Mutating a nanobody against a bacterial EF-Tu-like domain

The target is a bacterial protein containing a domain like those of translation elongation factor EF-Tu. The site is a surface of strands and neighboring loops, with both hydrophobic and polar side chains.

Target sequence: MAERPVGTVTHYFGKPQVGIVALSGRVATGDTLRFLGHGADFRQTVKSMQLDHVGIDTASTGTEVGIRVNKRVREGTTVYRVTAGSQGWFGKLKALFLSE

Starting nanobody: EVQLLESGGGEVQPGGSLRLSCAASGFTFSRSTMSWYRQAPGKQREWVSTIFKSGEAVYAESVKGRFTISRDNAKNTLYLQMSSLRAEDTAVYYCAKLVIRDDPDSDVPDWSHYWGQGTLVTVKP

Every structure and binding effect here, however believable, is a prediction rather than a measurement. Numbering is sequential along each chain, with no antibody scheme. Each round mutates the incumbent, the best nanobody so far, whose variable loops are CDR1, CDR2 and CDR3.

What happens if we mutate valine 58 to leucine, in CDR2? Predicted affinity is higher, and this becomes the incumbent. Either side chain rests against target Thr8. The gains appear in CDR3, where Asp102 forms a salt bridge with target Arg68, and Ser106 and Trp111 make backbone hydrogen bonds to target Arg68 and Gln50, respectively. How leucine brings this about is unclear.

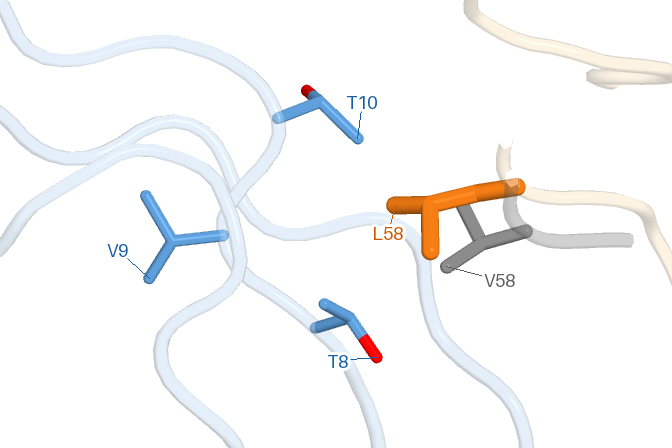
Valine 58 to leucine near target Thr8, Val9 and Thr10, with the old side chain gray, the new one orange and target residues blue. Each close-up shows one of several predicted models, with close polar atoms joined by dashes; the text counts only contacts that most of the models share.

What about aspartate 102 to glutamate, in CDR3? This is predicted to impair binding. The residue still touches target Pro16 but loses its salt bridge to target Arg68, and new contacts elsewhere do not compensate. The extra methylene may misplace the charge.

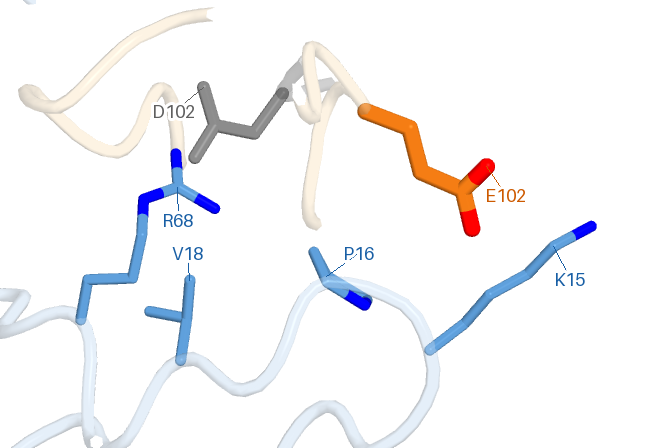
Aspartate 102 to glutamate, with target Lys15, Pro16, Val18 and Arg68.

Suppose we combine leucine 58 to valine, aspartate 102 to glutamate and, also in CDR3, valine 108 to glutamate? The combination is computed to be unfavorable. Glu102 lies against target Lys15 without the salt bridge, Glu108 gives up valine's packing against target Gln50, and CDR3 loses backbone hydrogen bonds. No one mutation can take the blame.

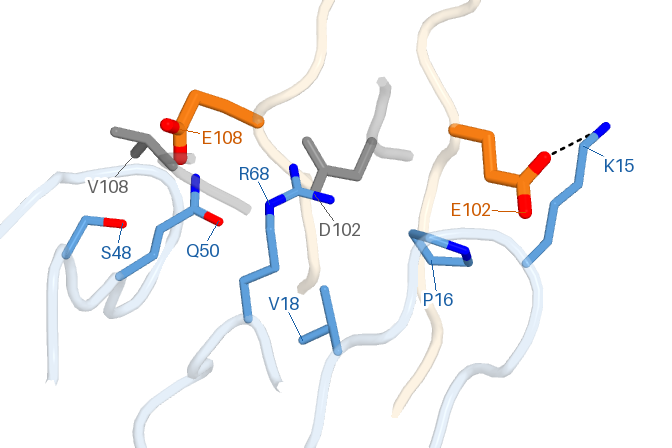
Aspartate 102 and valine 108 to glutamate, near target Lys15, Ser48, Gln50 and Arg68.

How does CDR3 respond to proline 109 to valine? Predicted affinity is much lower, and no reliable binding arrangement emerges. Proline nestles against target Val18, Gln50 and Gly66, and its ring may also hold the loop in shape.

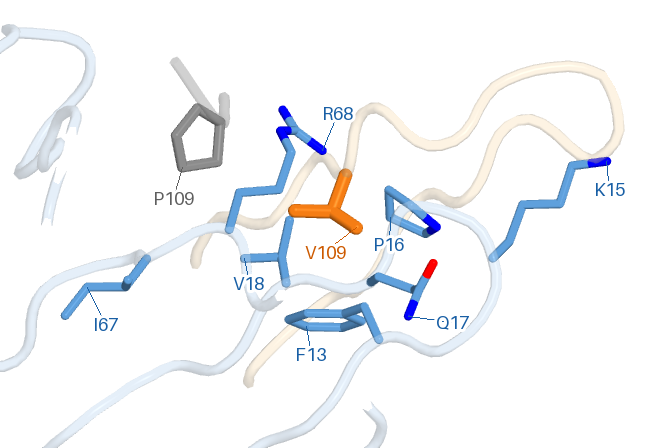
Proline 109 to valine, overlaid on the earlier pose, near target Phe13, Pro16 and Val18.

What if we make leucine 58 to tyrosine, isoleucine 100 to threonine and aspartate 107 to glutamate? They are expected to reduce affinity greatly, and the nanobody's placement becomes uncertain. In the incumbent's CDR3, Ile100 covers target Phe13, Pro16 and Val18, while Asp107 makes a backbone hydrogen bond to target Ser48. Small, polar threonine may suit that hydrophobic patch poorly, though it is not tested alone.

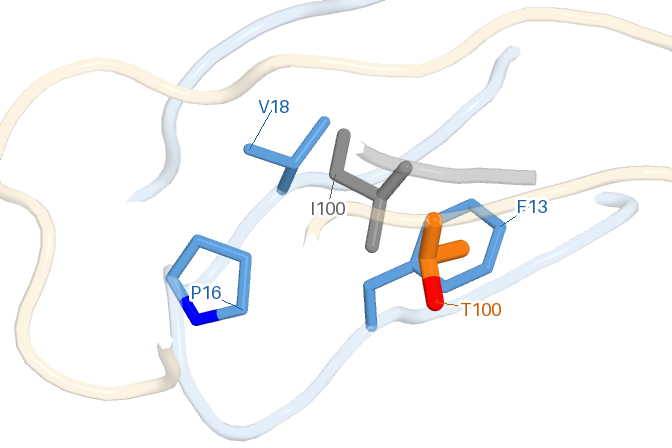
Isoleucine 100 to threonine, overlaid on the earlier pose, with target Phe13, Pro16 and Val18.

What does valine 108 to glutamate do by itself? It is computed to be strongly unfavorable, with no dependable complex. Charge may be unwelcome where valine meets target Gln50. Yet the earlier combination containing it suffers less, so context seems to matter.

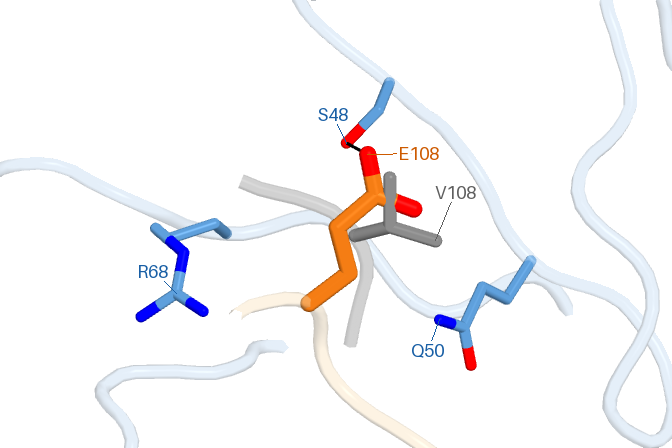
Valine 108 to glutamate, with target Ser48, Gln50 and Arg68.

And serine 106 to tyrosine, in the same loop? This is predicted to impair binding severely. Serine makes a backbone hydrogen bond to target Arg68, and a bulky ring might disturb that geometry, but there is no trustworthy structure to check.

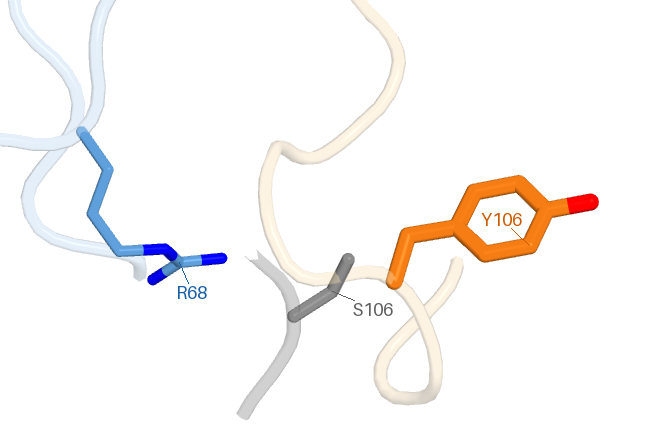
Serine 106 to tyrosine, beside target Arg68.

What comes of phenylalanine 52 to leucine, proline 104 to threonine and serine 112 to asparagine? Predicted affinity is far lower, and the binding mode is unresolved. Phe52 in CDR2 lies across target Thr10, Glu75 and Gly76, whereas Pro104 and Ser112 in CDR3 only graze the target. Losing the aromatic ring is a reasonable but unproven suspect.

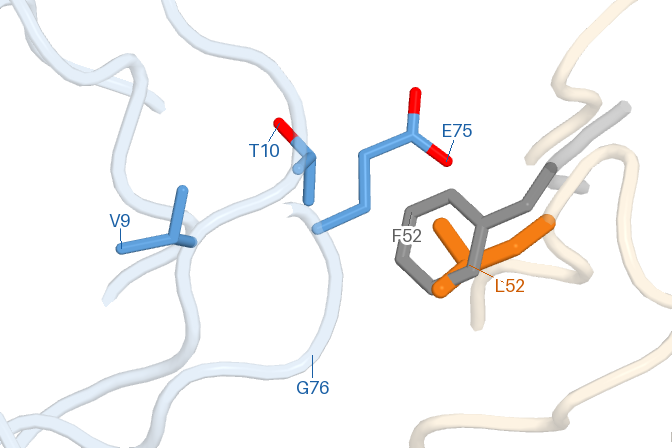
Phenylalanine 52 to leucine, with target Val9, Thr10, Glu75 and Gly76.

Does threonine 33 to serine, in CDR1, make a difference? It is expected to reduce affinity. Both residues touch target His11 and hydrogen-bond to target Glu75, so the contacts do not explain the cost of removing a methyl group.

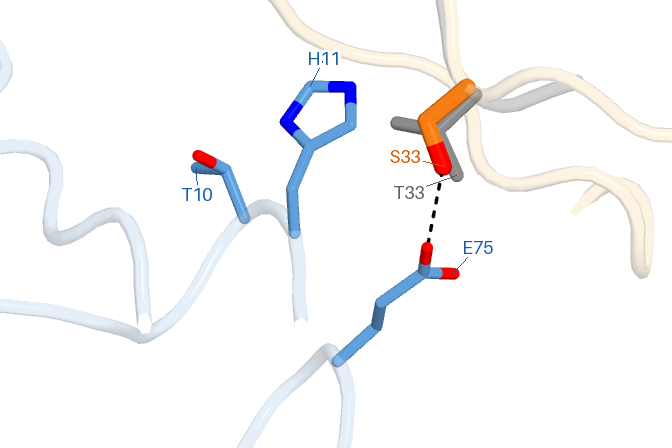
Threonine 33 to serine, with target Thr10, His11 and Glu75.

How about proline 104 to leucine? The mutation is computed to be highly unfavorable. Proline only brushes target Arg68, and leucine finds no lasting partner. However, Asp102 loses its salt bridge to target Arg68, and Trp111 its hydrogen bonds to target Gln50, suggesting an indirect effect through loop shape.

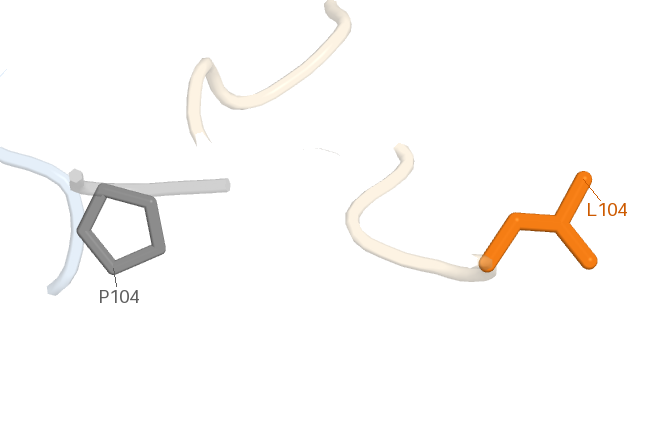
Proline 104 to leucine, with the old binder overlaid on the new pose and no target residue close enough to draw.

What follows from leucine 58 to valine, leucine 98 to arginine and proline 104 to aspartate? Together they are expected to enhance affinity greatly, and all three pass into the new incumbent. In CDR3, Leu98 sits against target His11 and Ile20. Arg98 instead hydrogen-bonds to the side chain and backbone of target Thr10 and forms a salt bridge with target Glu64, as its long reach and charged, donor-rich tip allow.

The nanobody also shifts. Framework Tyr37 trades its hydrogen bond to target Glu64 for packing against target Gly62 and Thr63, Arg45 pairs backbone to backbone with target Gly62, and Thr33 loses its bond to target Glu75. Val58 still meets target Thr8, and Asp104 has no persistent contact. Arginine looks like the main contributor, but this round alone cannot establish that.

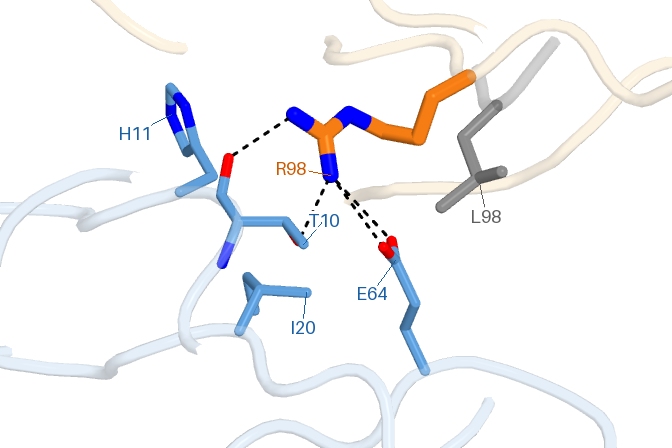
Leucine 98 to arginine, with the old binder overlaid on the new pose, near target Thr10, His11, Ile20 and Glu64.

What happens, then, with arginine 98 to isoleucine? Predicted affinity is much lower. Isoleucine settles against target His11, Phe13 and Ile20, the pose shifts, and the earlier hydrogen bonds of Thr33 and Tyr37 return as the new framework contacts vanish. This single mutation suggests that arginine's polar bonds sustain the incumbent's arrangement.

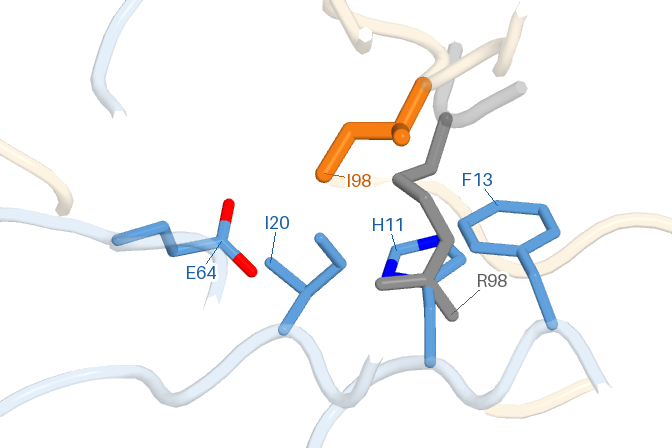
Arginine 98 to isoleucine, with the old binder overlaid on the new pose, near target His11, Phe13, Ile20 and Glu64.

How does arginine 98 to tryptophan compare? It is predicted to impair binding sharply. Tryptophan touches target Thr10, Ile20 and Glu64 without reproducing arginine's bonds, and Tyr37 and Arg45 again release target Gly62. Size apparently cannot replace charge and hydrogen bonding here.

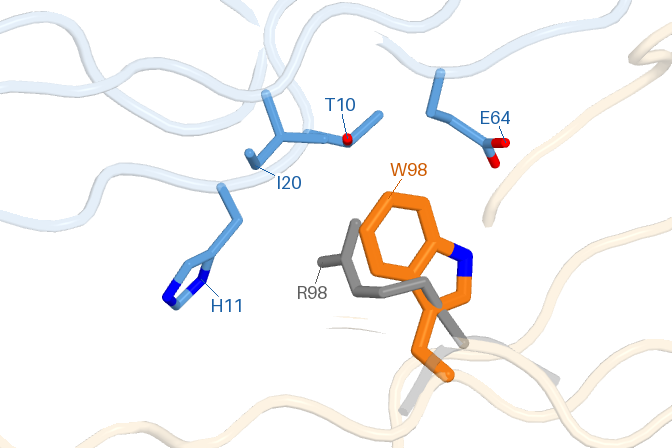
Arginine 98 to tryptophan, with target Thr10, His11, Ile20 and Glu64.

Suppose we try phenylalanine 52 to asparagine, isoleucine 100 to tyrosine and serine 106 to glutamate? This is computed to be very unfavorable, with no convincing placement. It removes the ring lying on target Thr10, Glu75 and Gly76, and enlarges the residue against target His11 and Phe13. Either change, or the added charge, could be responsible.

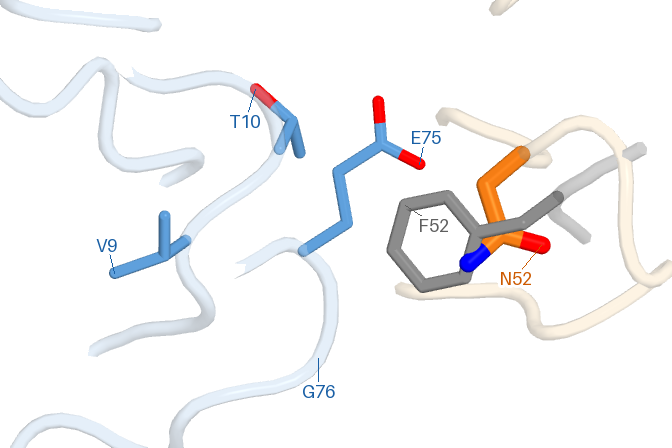
Phenylalanine 52 to asparagine, with target Val9, Thr10, Glu75 and Gly76.

What of threonine 33 to glutamine, aspartate 107 to tyrosine and proline 109 to aspartate? Predicted affinity is far lower. Gln33 gains a hydrogen bond to the backbone of target Thr10, but Tyr107 loses aspartate's contact with target Lys15. Asp109 leaves proline's place on target Phe13, Pro16 and Val18 for target His53, perhaps because a carboxylate suits that nonpolar patch poorly.

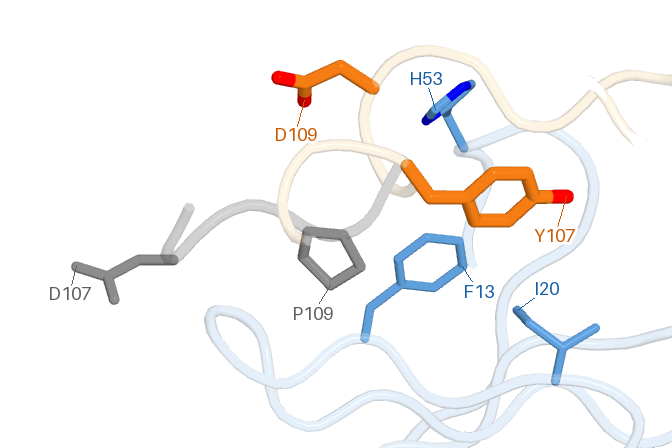
Proline 109 to aspartate and aspartate 107 to tyrosine, with the old binder overlaid on the new pose, near target Phe13, Ile20 and His53.

Where does aspartate 103 to histidine, in CDR3, take us? Predicted affinity is about the same, so the incumbent stays. Aspartate only skims target Phe13 and histidine makes no stable contact, which fits a peripheral position.

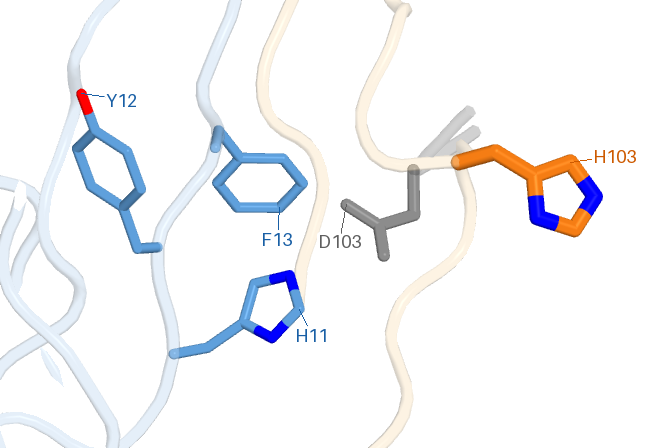
Aspartate 103 to histidine, with target His11, Tyr12 and Phe13.

What if we combine threonine 33 to tyrosine, arginine 98 to asparagine and proline 109 to tryptophan? They are expected to reduce affinity substantially. Tyr33 reaches target His11, and Trp109 keeps proline's partners while adding target Gln50. But short, neutral Asn98 loses the bonds to target Thr10 and scarcely reaches target Glu64, a loss that probably outweighs the added packing.

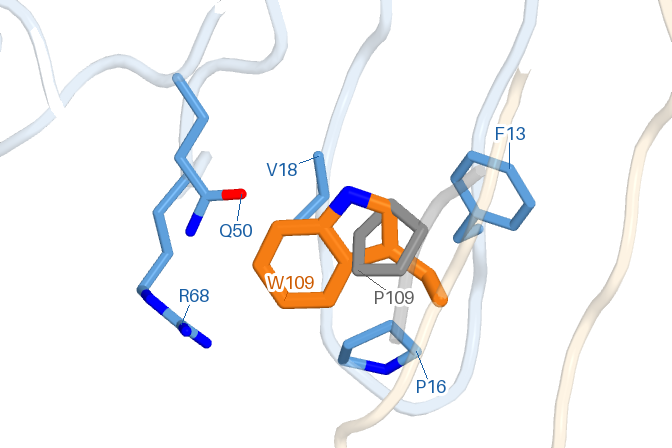
Proline 109 to tryptophan, with target Phe13, Pro16, Val18, Gln50 and Arg68.

And aspartate 107 to methionine? Predicted binding is essentially unchanged, and the mutation is not kept. Both side chains lean on target Lys15, suggesting that this contact does not need a negative charge.

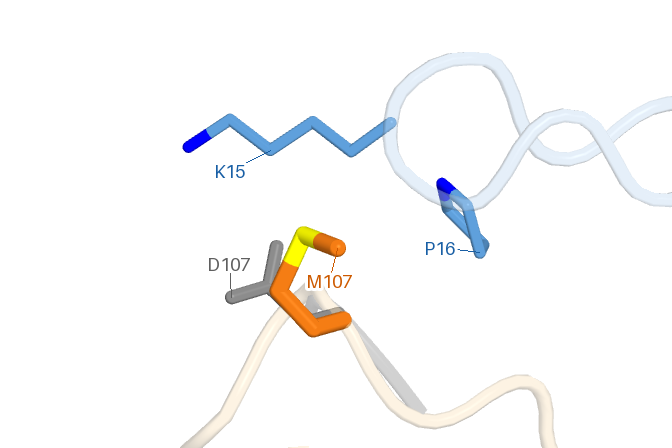
Aspartate 107 to methionine, with target Lys15 and Pro16.

The best design overall therefore differs from the start by leucine 98 to arginine and proline 104 to aspartate, with position 58 back at valine. Its predicted affinity is far higher than the starting nanobody's, and its interface is modelled with confidence.

Final nanobody: EVQLLESGGGEVQPGGSLRLSCAASGFTFSRSTMSWYRQAPGKQREWVSTIFKSGEAVYAESVKGRFTISRDNAKNTLYLQMSSLRAEDTAVYYCAKRVIRDDDDSDVPDWSHYWGQGTLVTVKP

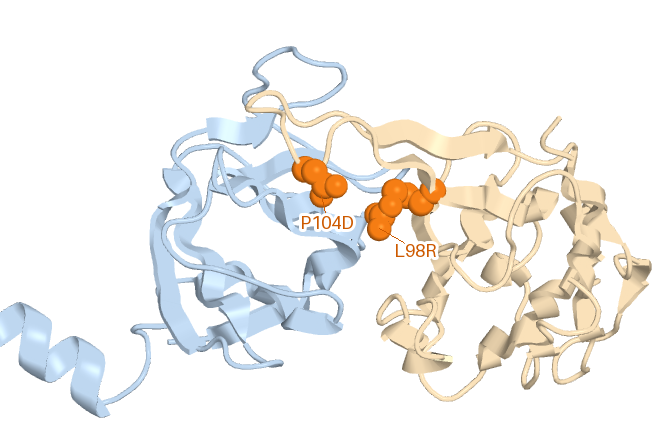
The final complex, with the target pale blue, the binder pale orange and side chains that differ from the start as orange spheres.

So what does this target want? The predictions most clearly favor arginine at binder position 98, a long, positive hydrogen-bond donor spanning target Thr10 and Glu64. They also favor keeping nonpolar Pro109 on target Phe13, Pro16 and Val18 and, judging only from combined mutations, aliphatic Ile100 on target His11 and Phe13 and aromatic Phe52 on target Thr10, Glu75 and Gly76. Trp111 against target Ile20 and Val65, and framework residues 44 to 47 along the loop around target Gly62, extend the modelled interface, although none is mutated here.

Binder positions 103 and 107 tolerate the single replacements tried. The predictions argue against hydrophobic or short neutral residues at 98, and probably against charge on the patch around target Phe13. They also urge caution throughout CDR3, where even a residue that hardly meets the target may position those that do.